# Editing a nanobody against a Streptomyces Clostridial hydrophobic W protein

The target is a Clostridial hydrophobic W protein from Streptomyces, possibly just one domain of it. The site spans several strands and neighbouring loops, mixing hydrophobic side chains with polar and charged ones.

Target sequence: MYKRASLVGAAALTAVAFTAPVAQAAEPAQTGTTAITRAMPDGELQADGSTRYGQGVSLAEAIKAERARLGKSTAAARSVCYRAHVAGLGWQAVVCNGGTAGTEGQSRAMEALEVAVGGAGEFCVNAHLRNIGWQAEAYCANDGGTVRVGTVGQARPMEAVMIGVSSGAVKGRAHVQNIGWLAPQDDAVITLGTTAQTRNLEAVRIWL

The binder is a 112-residue nanobody, numbered sequentially along its chain rather than by an antibody scheme.

Starting sequence: EVQLVESGGGLVQAGGSLRLSCVASGIPLENRYMAWYRQPPGNERDWVATIWPRLIYYADSVKGRFTVSRDNAKNTLYLQMNSLEPEDTATYYCWDKQSNIWGQGTLVTVSS

Predicted complex (target, then binder):
């Protein structure tokens, strides 16, 4: 039931100079996929002078872009960028220089805050948290760095934020549960919000 | 209970130096907003220096002469006072902003 036919052919070997180039994989030139320089993101300038960045722009990108934008118009640009983690909403987009992080009139606590400060030297931030008080660590960074305070995924409101800069002043306001916007603060170290009142911090504005 | 106890005050001649200490109990001083104030005789309490957590601020009148520092292992805040002047005569207090607790004070007298 099945026949195999075998073919036998004589093969003449001719000397073929088989010069397969050893594709010398030149050691990969240092052309990694990161050779392309990305443009800095553009912030959306608001009428009040604050800036809002799009979703997906990191705090580090925003502060760098904001300093570059302001540095072109002044010799010593100072800038602050921040974003809030809000109960029920998660992380909001980055705002800078007086933009509102958090919400107003929605009864939503801020749970965490990320901050970047540039042109003001080293800076530090702490948060006063529901049922904890001030966090044991104060979070600091060098100029242009970023810090986070508060908690994520623990349903724990912030009540206040303390922020200080080593050069010049920092300014800000807090929107507080059942009070609304508090008076502006202006000092080398400011506190935004309340303590010992069991009131959520709902929003902040920070500028230099 | 939080307590702050100052020490190191005394009588010193103009141009001299003193180091004040503020020893805390009941709280670790690390990362806390701490300040030095002074009350000259018959006057209001004046701000001298602040440290938080390692950011440092001085009143103009003491800048370059006074240095605030913190030793976390000893739970102690320091004020190094150099080039003392008669106008530095006061009772010196340390303050913890977060607890709103003051020390009892230590007297510094600078003679001319």
């Amino acid at each position: 039931m099945y026949k195999r036919a075998s073919l036998v052919g004589a093969a003449a070997l001719t000397a073929v100079a088989f010069t397969a180039p050893v594709a010398q994989a030149a050691e990969p030139a240092q052309t990694g996929t990161t050779a392309i320089t990305r443009a800095m993101p553009d912030g959306e300038l608001q009428a009040d002078g604050s800036t809002r960045y799009g979703q997906g722009v990191s705090l580090a990108e925003a502060i760098k872009a904001e300093r570059a934008r302001l540095g072109k118009s002044t010799a010593a640009a100072r800038s602050v960028c921040y974003r809030a983690h809000v109960a029920g909403l998660g992380w909001q987009a980055v705002v800078c220089n007086g933009g509102t992080a958090g919400t107003e009139g929605q009864s939503r606590a801020m749970e965490a805050l990320e901050v970047a400060v540039g042109g003001a030297g080293e800076f530090c931030v702490n948060a006063h948290l529901r049922n904890i008080g001030w966090q044991a660590e104060a979070y600091c960074a060098n100029d242009g760095g970023t810090v986070r305070v508060g908690t994520v995924g623990q349903a724990r409101p912030m009540e206040a934020v303390m922020i200080g800069v080593s050069s010049g002043a920092v300014k800000g306001r807090a929107h507080v549960q059942n009070i609304g916007w508090l008076a502006p603060q202006d000092d080398a170290v400011i506190t935004l919000g309340t303590t010992a009142q069991t009131r959520n911090l709902e929003a902040v504005r920070i500028w230099l | 209970e939080v307590q702050l106890v100052e020490s190191g005050g005394g009588l010193v001649q103009a141009g001299g130096s003193l180091r004040l200490s503020c020893v805390a109990s009941g709280i670790p001083l690390e990362n806390r907003y701490m300040a030095w104030y002074r009350q000259p005789p018959g006057n209001e309490r004046d701000w001298v220096a602040t440290i938080w957590p390692r950011l440092i601020y001085y009143a103009d009148s003491v800048k370059g002469r006074f240095t605030v520092s913190r030793d976390n292992a000893k739970n102690t805040l320091y004020l190094q006072m150099n080039s003392l002047e008669p106008e530095d005569t006061a009772t010196y207090y340390c303050w913890d902003k977060q607890s709103n607790i003051w020390g009892q004070g230590t007297l510094v007298t600078v003679s001319s």

All structures and binding effects here are computed predictions, not measurements. Each round edits the working design, meaning the best so far, and is compared with it.

At the start, the binder's CDR2 loop lies across the target's strands around Cys124 and Met162. CDR1 reaches target Ala136, Met162 and Val189, while CDR3 meets Trp134 and Met162.

## Round 1: p.Trp52Phe

Predicted affinity with p.Trp52Phe improves on the working design. In CDR2, Trp52 rests against target Cys124, Val125, Ala138, Met162, Ile163 and Val189. Phenylalanine gives up Val125 and Ala138, keeps the rest and adds Gly164, while binder Leu55 gains target Phe123. The smaller ring may sit more comfortably on this largely hydrophobic surface. The edit carries forward.

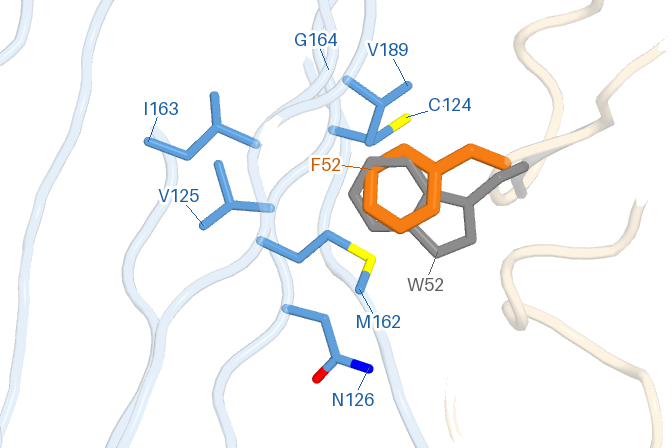
Binder edit p.Trp52Phe near target Cys124, Met162, Gly164 and Val189, with the old side chain gray, the new one orange and target residues blue. Each close-up shows one of several predicted models, with close polar atoms joined by dashes; only those that persist from model to model count as bonds in the text.

## Round 2: p.Tyr33His

The edit p.Tyr33His yields a binder predicted to grip the target far less firmly. Tyr33, in CDR1, leans on target Met162 and Val189. Histidine is smaller and more polar, plausibly a poor partner for those greasy side chains, but the variant has no reliable pose in which to check this. Tyr33 stays.

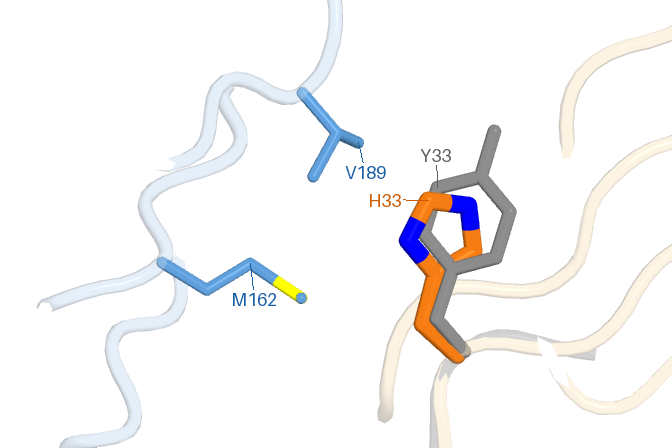
Edit p.Tyr33His, laid onto the earlier design's pose, beside target Met162 and Val189.

## Round 3: p.Tyr33Phe

For p.Tyr33Phe, the computed call is far worse. Removing only the hydroxyl leaves a ring that should still suit target Met162 and Val189, yet no dependable pose emerges. Hydrophobicity alone is apparently not enough. The hydroxyl may matter, though Tyr33 shows no hydrogen bond to the target that would explain why. The edit is dropped.

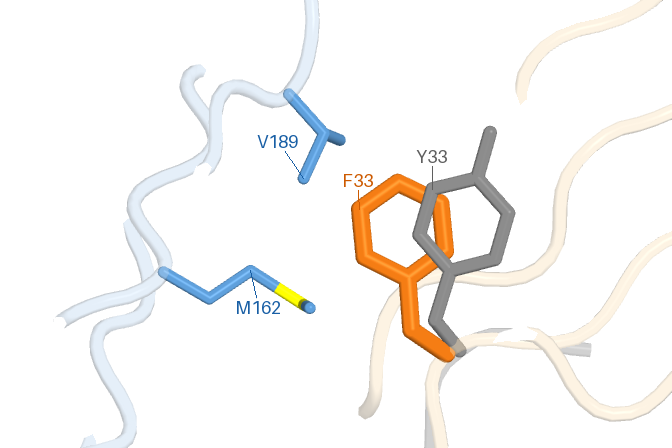
Edit p.Tyr33Phe, superimposed on the earlier design's pose, with target Met162 and Val189.

## Round 4: p.Asn31Ser

Introducing p.Asn31Ser is expected to raise binding. In CDR1, Asn31 hydrogen-bonds to the backbone of target Ala136 and touches Ala138. Serine keeps the bond and settles against Ala136 and Glu137 instead. The pose shifts, and binder Leu55 gains target Ser166. A shorter polar side chain may let the two loops approach more closely. Ser31 joins the working design.

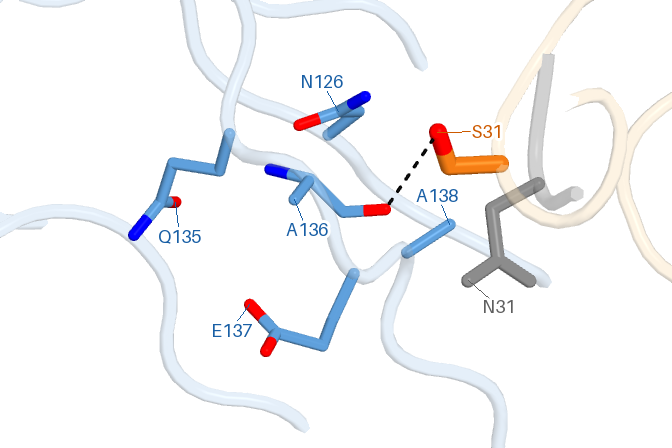
Edit p.Asn31Ser beside target Asn126 and the stretch from Gln135 to Ala138.

## Round 5: p.Pro28Thr, p.Arg32His, p.Pro53Met and p.Gln98Asn

Carrying p.Pro28Thr, p.Arg32His, p.Pro53Met and p.Gln98Asn, the nanobody is predicted to be a stronger binder than the working design. In CDR1, Thr28 only grazes target Ala136, as proline did, and His32 brushes Trp134 where arginine had no lasting contact.

In CDR2, Met53 keeps proline's contacts with target Cys124, Ala138 and Cys140 and extends to Val125, Asn126 and Tyr139. In CDR3, Asn98 retains glutamine's packing on target Trp134 and Met162, and its backbone now hydrogen-bonds to Trp134.

As the pose shifts, binder Glu30 gains target Ala138 and Phe52 gains Asn126, while Ser31 loses its bond to Ala136. Methionine's flexible reach is a plausible contributor, but no edit is tested alone, so none can take the credit. All four carry forward.

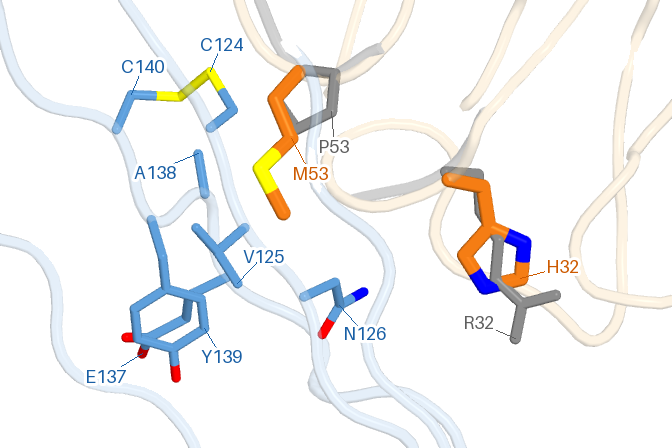
Edits p.Pro53Met and p.Arg32His, with the old binder laid onto the new pose, near target Cys124, Asn126, Ala138, Tyr139 and Cys140.

## Round 6: p.Trp95Asp

Predicted affinity with p.Trp95Asp declines sharply. Neither residue at this CDR3 position holds a steady target contact. Even so, the pose moves: binder Glu30 loses target Ala138, and Met53 loses Val125 and Asn126. The effect looks indirect, perhaps because a small acid cannot replace a large ring that supports the binder's loops. Trp95 stays.

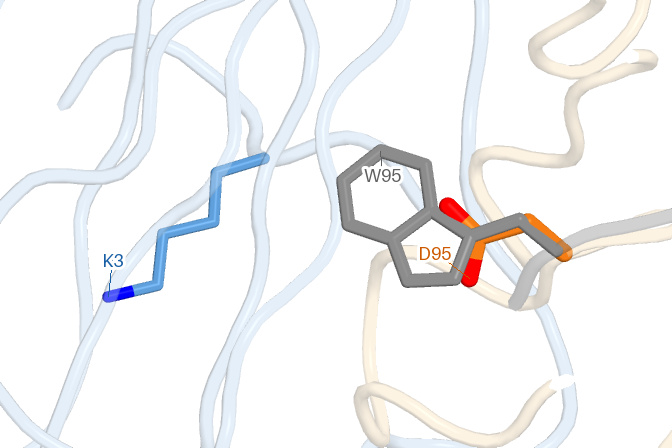
Edit p.Trp95Asp, shown with target Lys3.

## Round 7: p.Tyr33Trp

The edit p.Tyr33Trp yields a binder with a much looser predicted grip. Tryptophan still meets target Met162 and Val189, but the pose changes. Binder Glu30, Ser31 and Phe52 lose their packing on target Ala138, Ala136 and Val125 respectively, although Ser31 regains its bond to the Ala136 backbone. With smaller rings also faring badly, the position seems to need tyrosine's particular shape and chemistry. The edit is discarded.

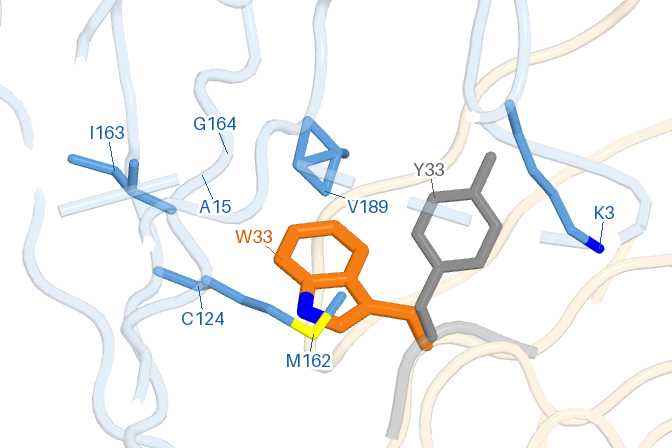
Edit p.Tyr33Trp with target Lys3, Cys124, Met162, Gly164 and Val189.

## Round 8: p.Tyr33Ala, p.Thr50Tyr, p.Phe52Val and p.Lys97Pro

For p.Tyr33Ala, p.Thr50Tyr, p.Phe52Val and p.Lys97Pro together, the computed call is far worse. No trustworthy pose results. The set removes both rings lying on target Met162 and Val189 and adds bulk at CDR2 position 50, which had no stable target contact. Replacing Lys97 removes a like charge near target Lys3, but proline also constrains the CDR3 backbone. The lost rings are reasonable suspects, though the effects cannot be separated. None of these edits is kept.

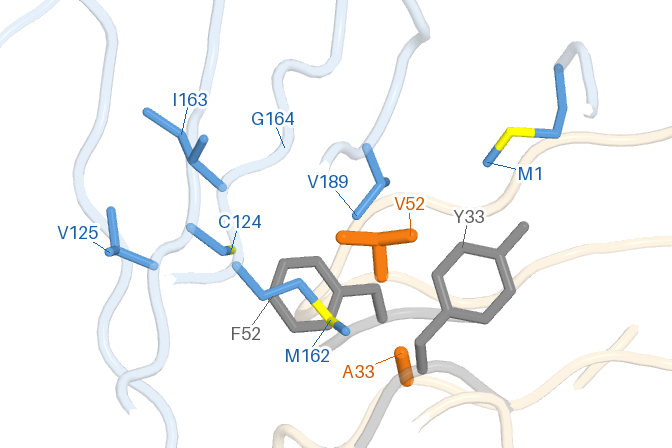
Edits p.Phe52Val and p.Tyr33Ala, laid onto the earlier design's pose, near target Cys124, Met162, Ile163 and Val189.

## Round 9: p.Arg54His

Introducing p.Arg54His is expected to lower binding. In CDR2, Arg54 lies against target Glu122 and Cys140 and forms a salt bridge with Glu122. Histidine still touches Glu122 and picks up Tyr2, but leaves Cys140 and offers a hydrogen bond in place of the bridge. The pose shifts, rearranging contacts around target Ala136 and Ala138 and separating binder Met53 from Val125. A shorter, mostly neutral side chain probably serves the glutamate less well. Arg54 stays.

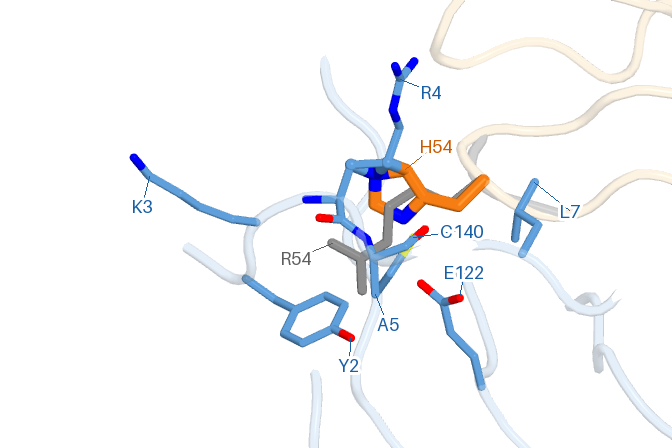
Edit p.Arg54His, with the old binder laid onto the new pose, near target Tyr2, Glu122 and Cys140.

## Round 10: p.Phe52Tyr

Carrying p.Phe52Tyr, the nanobody is predicted to bind about as well as the working design. Tyrosine keeps target Cys124, Met162, Gly164 and Val189. It gives up packing on Val125, Asn126 and Ile163 but hydrogen-bonds to the backbones of Asn126 and Met162. The new bonds may roughly repay the lost packing and the cost of burying a hydroxyl. Phe52 remains.

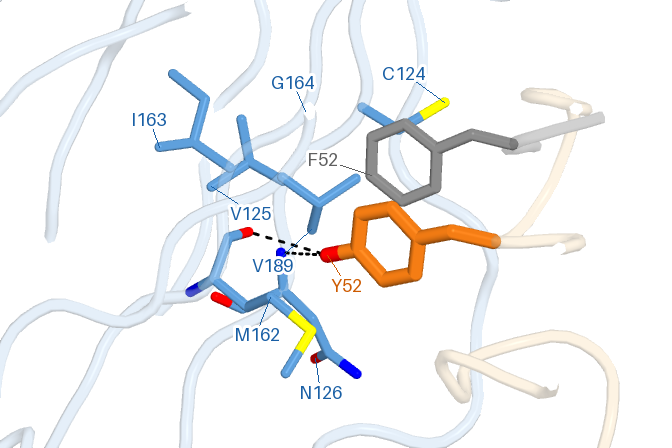
Edit p.Phe52Tyr among target Cys124, Asn126, Met162, Gly164 and Val189.

## Round 11: p.Leu55Ile

Predicted affinity with p.Leu55Ile falls steeply. In CDR2, Leu55 nestles against target Glu122, Cys124, Gly164, Val165 and Ser166. Isoleucine loses Glu122, and the pose shifts. Binder Met53 leaves target Val125 and Asn126, and Glu30 leaves Ala138, while Ser31 gains Ala138 and a bond to the Ala136 backbone. Since the two side chains are isomers, shape is the likely issue: isoleucine branches closer to the backbone. Leu55 stays.

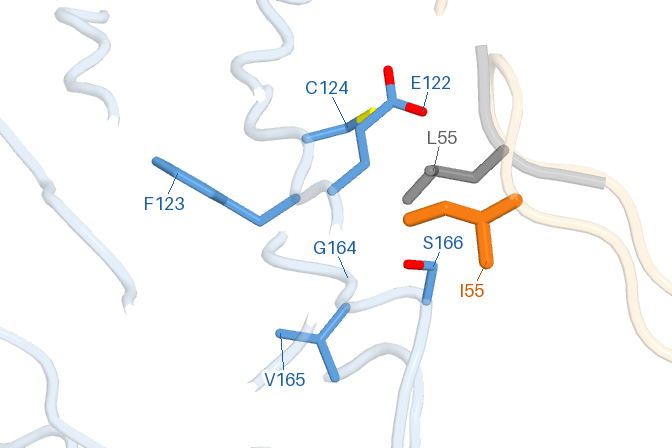
Edit p.Leu55Ile beside target Glu122, Cys124, Gly164, Val165 and Ser166.

## Round 12: p.Glu30Trp, p.Tyr33Val, p.Phe52Leu and p.Arg54Ile

Combining p.Glu30Trp, p.Tyr33Val, p.Phe52Leu and p.Arg54Ile yields a binder predicted to hold the target far less firmly. Its placement is too uncertain to read contacts from. The set puts a bulky ring where Glu30 met target Ala138, removes the rings over Met162 and Val189, and eliminates the charge that paired with Glu122. Any of these could contribute, and all four edits are dropped.

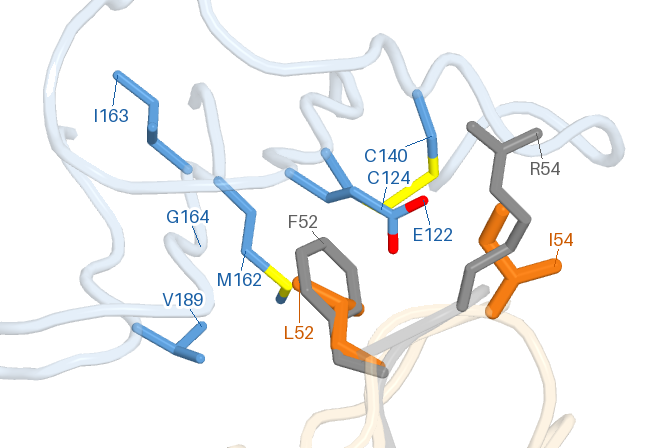
Edits p.Phe52Leu and p.Arg54Ile with target Glu122, Cys124, Cys140, Met162 and Val189.

## Round 13: p.Phe52Leu

For p.Phe52Leu alone, the computed call is far worse. Phenylalanine spans the target from Cys124 and Asn126 across to Met162 and Val189, whereas the leucine variant finds no convincing pose. This edit is therefore damaging even without its round 12 companions. Tryptophan, phenylalanine and tyrosine all fit here to differing degrees, suggesting that the surface wants a flat aromatic face. Phe52 stays.

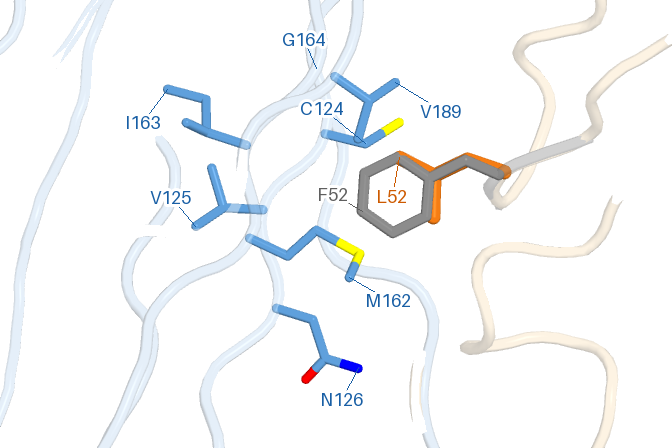
Edit p.Phe52Leu, placed on the earlier design's pose, among target Cys124, Val125, Met162, Ile163 and Val189.

## Round 14: p.Leu55Met

Introducing p.Leu55Met is expected to lower binding greatly. Like isoleucine, methionine keeps target Cys124, Gly164, Val165 and Ser166 but loses Glu122. The pose moves, pulling binder Phe52 off target Val125 and Asn126, and Met53 off Val125. With an unbranched chain and an early-branching one both faring poorly, leucine's forked tip may be what seats CDR2. The edit is set aside.

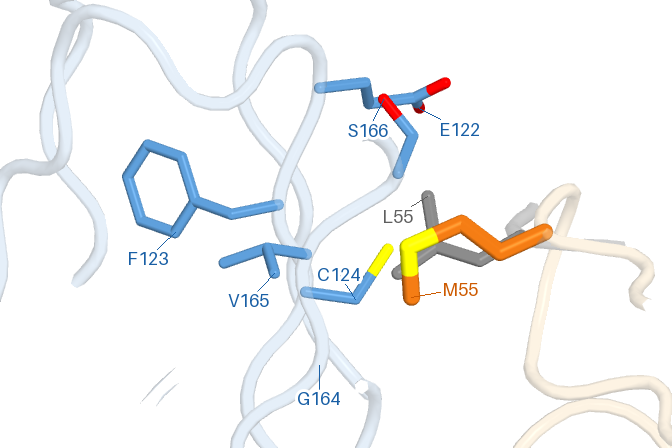
Edit p.Leu55Met near target Glu122, Cys124, Gly164, Val165 and Ser166.

## Round 15: p.Glu30Gln

Carrying p.Glu30Gln, the nanobody is predicted to bind much as the working design does. In CDR1, glutamate's packing on target Ala138 gives way to a hydrogen bond from glutamine to the Ala136 backbone, and binder Ser31 loses target Glu137. The exchange seems even, suggesting that the negative charge matters little. Glu30 remains.

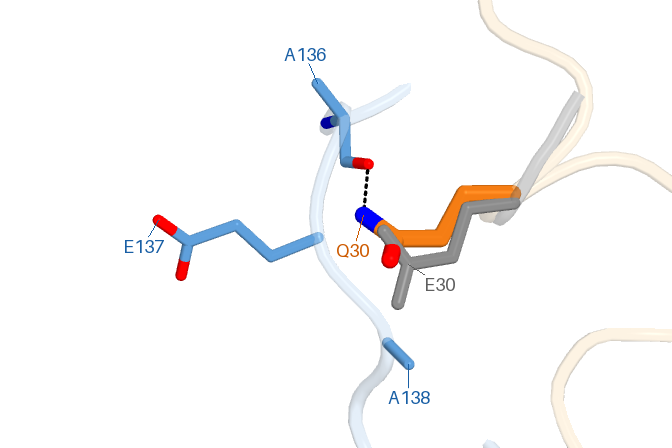
Edit p.Glu30Gln beside target Ala136, Glu137 and Ala138.

## The resulting design

The best design overall comes from round 5 and carries p.Pro28Thr, p.Asn31Ser, p.Arg32His, p.Trp52Phe, p.Pro53Met and p.Gln98Asn. It is predicted to bind far better than the start, with a confidently modelled interface.

Final sequence: EVQLVESGGGLVQAGGSLRLSCVASGITLESHYMAWYRQPPGNERDWVATIFMRLIYYADSVKGRFTVSRDNAKNTLYLQMNSLEPEDTATYYCWDKNSNIWGQGTLVTVSS

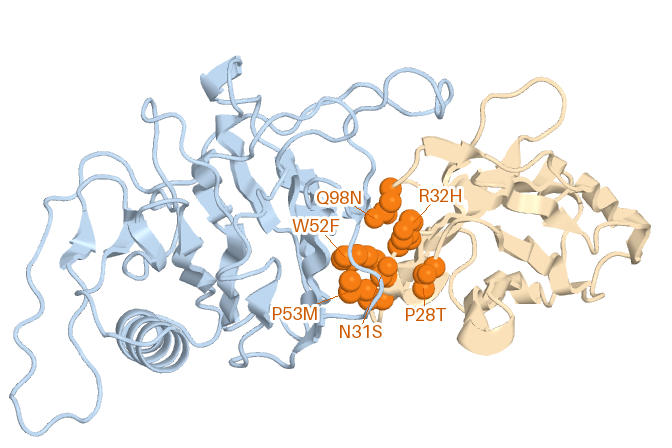
The whole final complex, with the target pale blue, the binder pale orange and side chains that differ from the start as orange spheres.

## What this target wants

The predictions favor an interface centred on CDR2. Binder position 52 wants a single six-membered aromatic ring, phenylalanine or tyrosine, over target Cys124, Met162 and Val189. Position 54 favors arginine opposite target Glu122, and position 55 favors leucine against Gly164 to Ser166. Binder Tyr57, never varied, bonds to the target's Val165 backbone.

In CDR1, the predictions favor tyrosine at 33, against target Met162 and Val189. They also favor a small polar serine at 31, which in the final model hydrogen-bonds to target Asn126 and the Gln135 backbone. Position 30 accepts glutamate or glutamine. Binder Met53 and Asn98 add contacts near target Cys140 and Trp134, but are supported only as part of a group.

The predictions argue against other rings at 33, leucine at 52, histidine at 54, and isoleucine or methionine at 55. They also caution against putting aspartate in place of binder Trp95, which seems to matter despite having no steady contact with the target.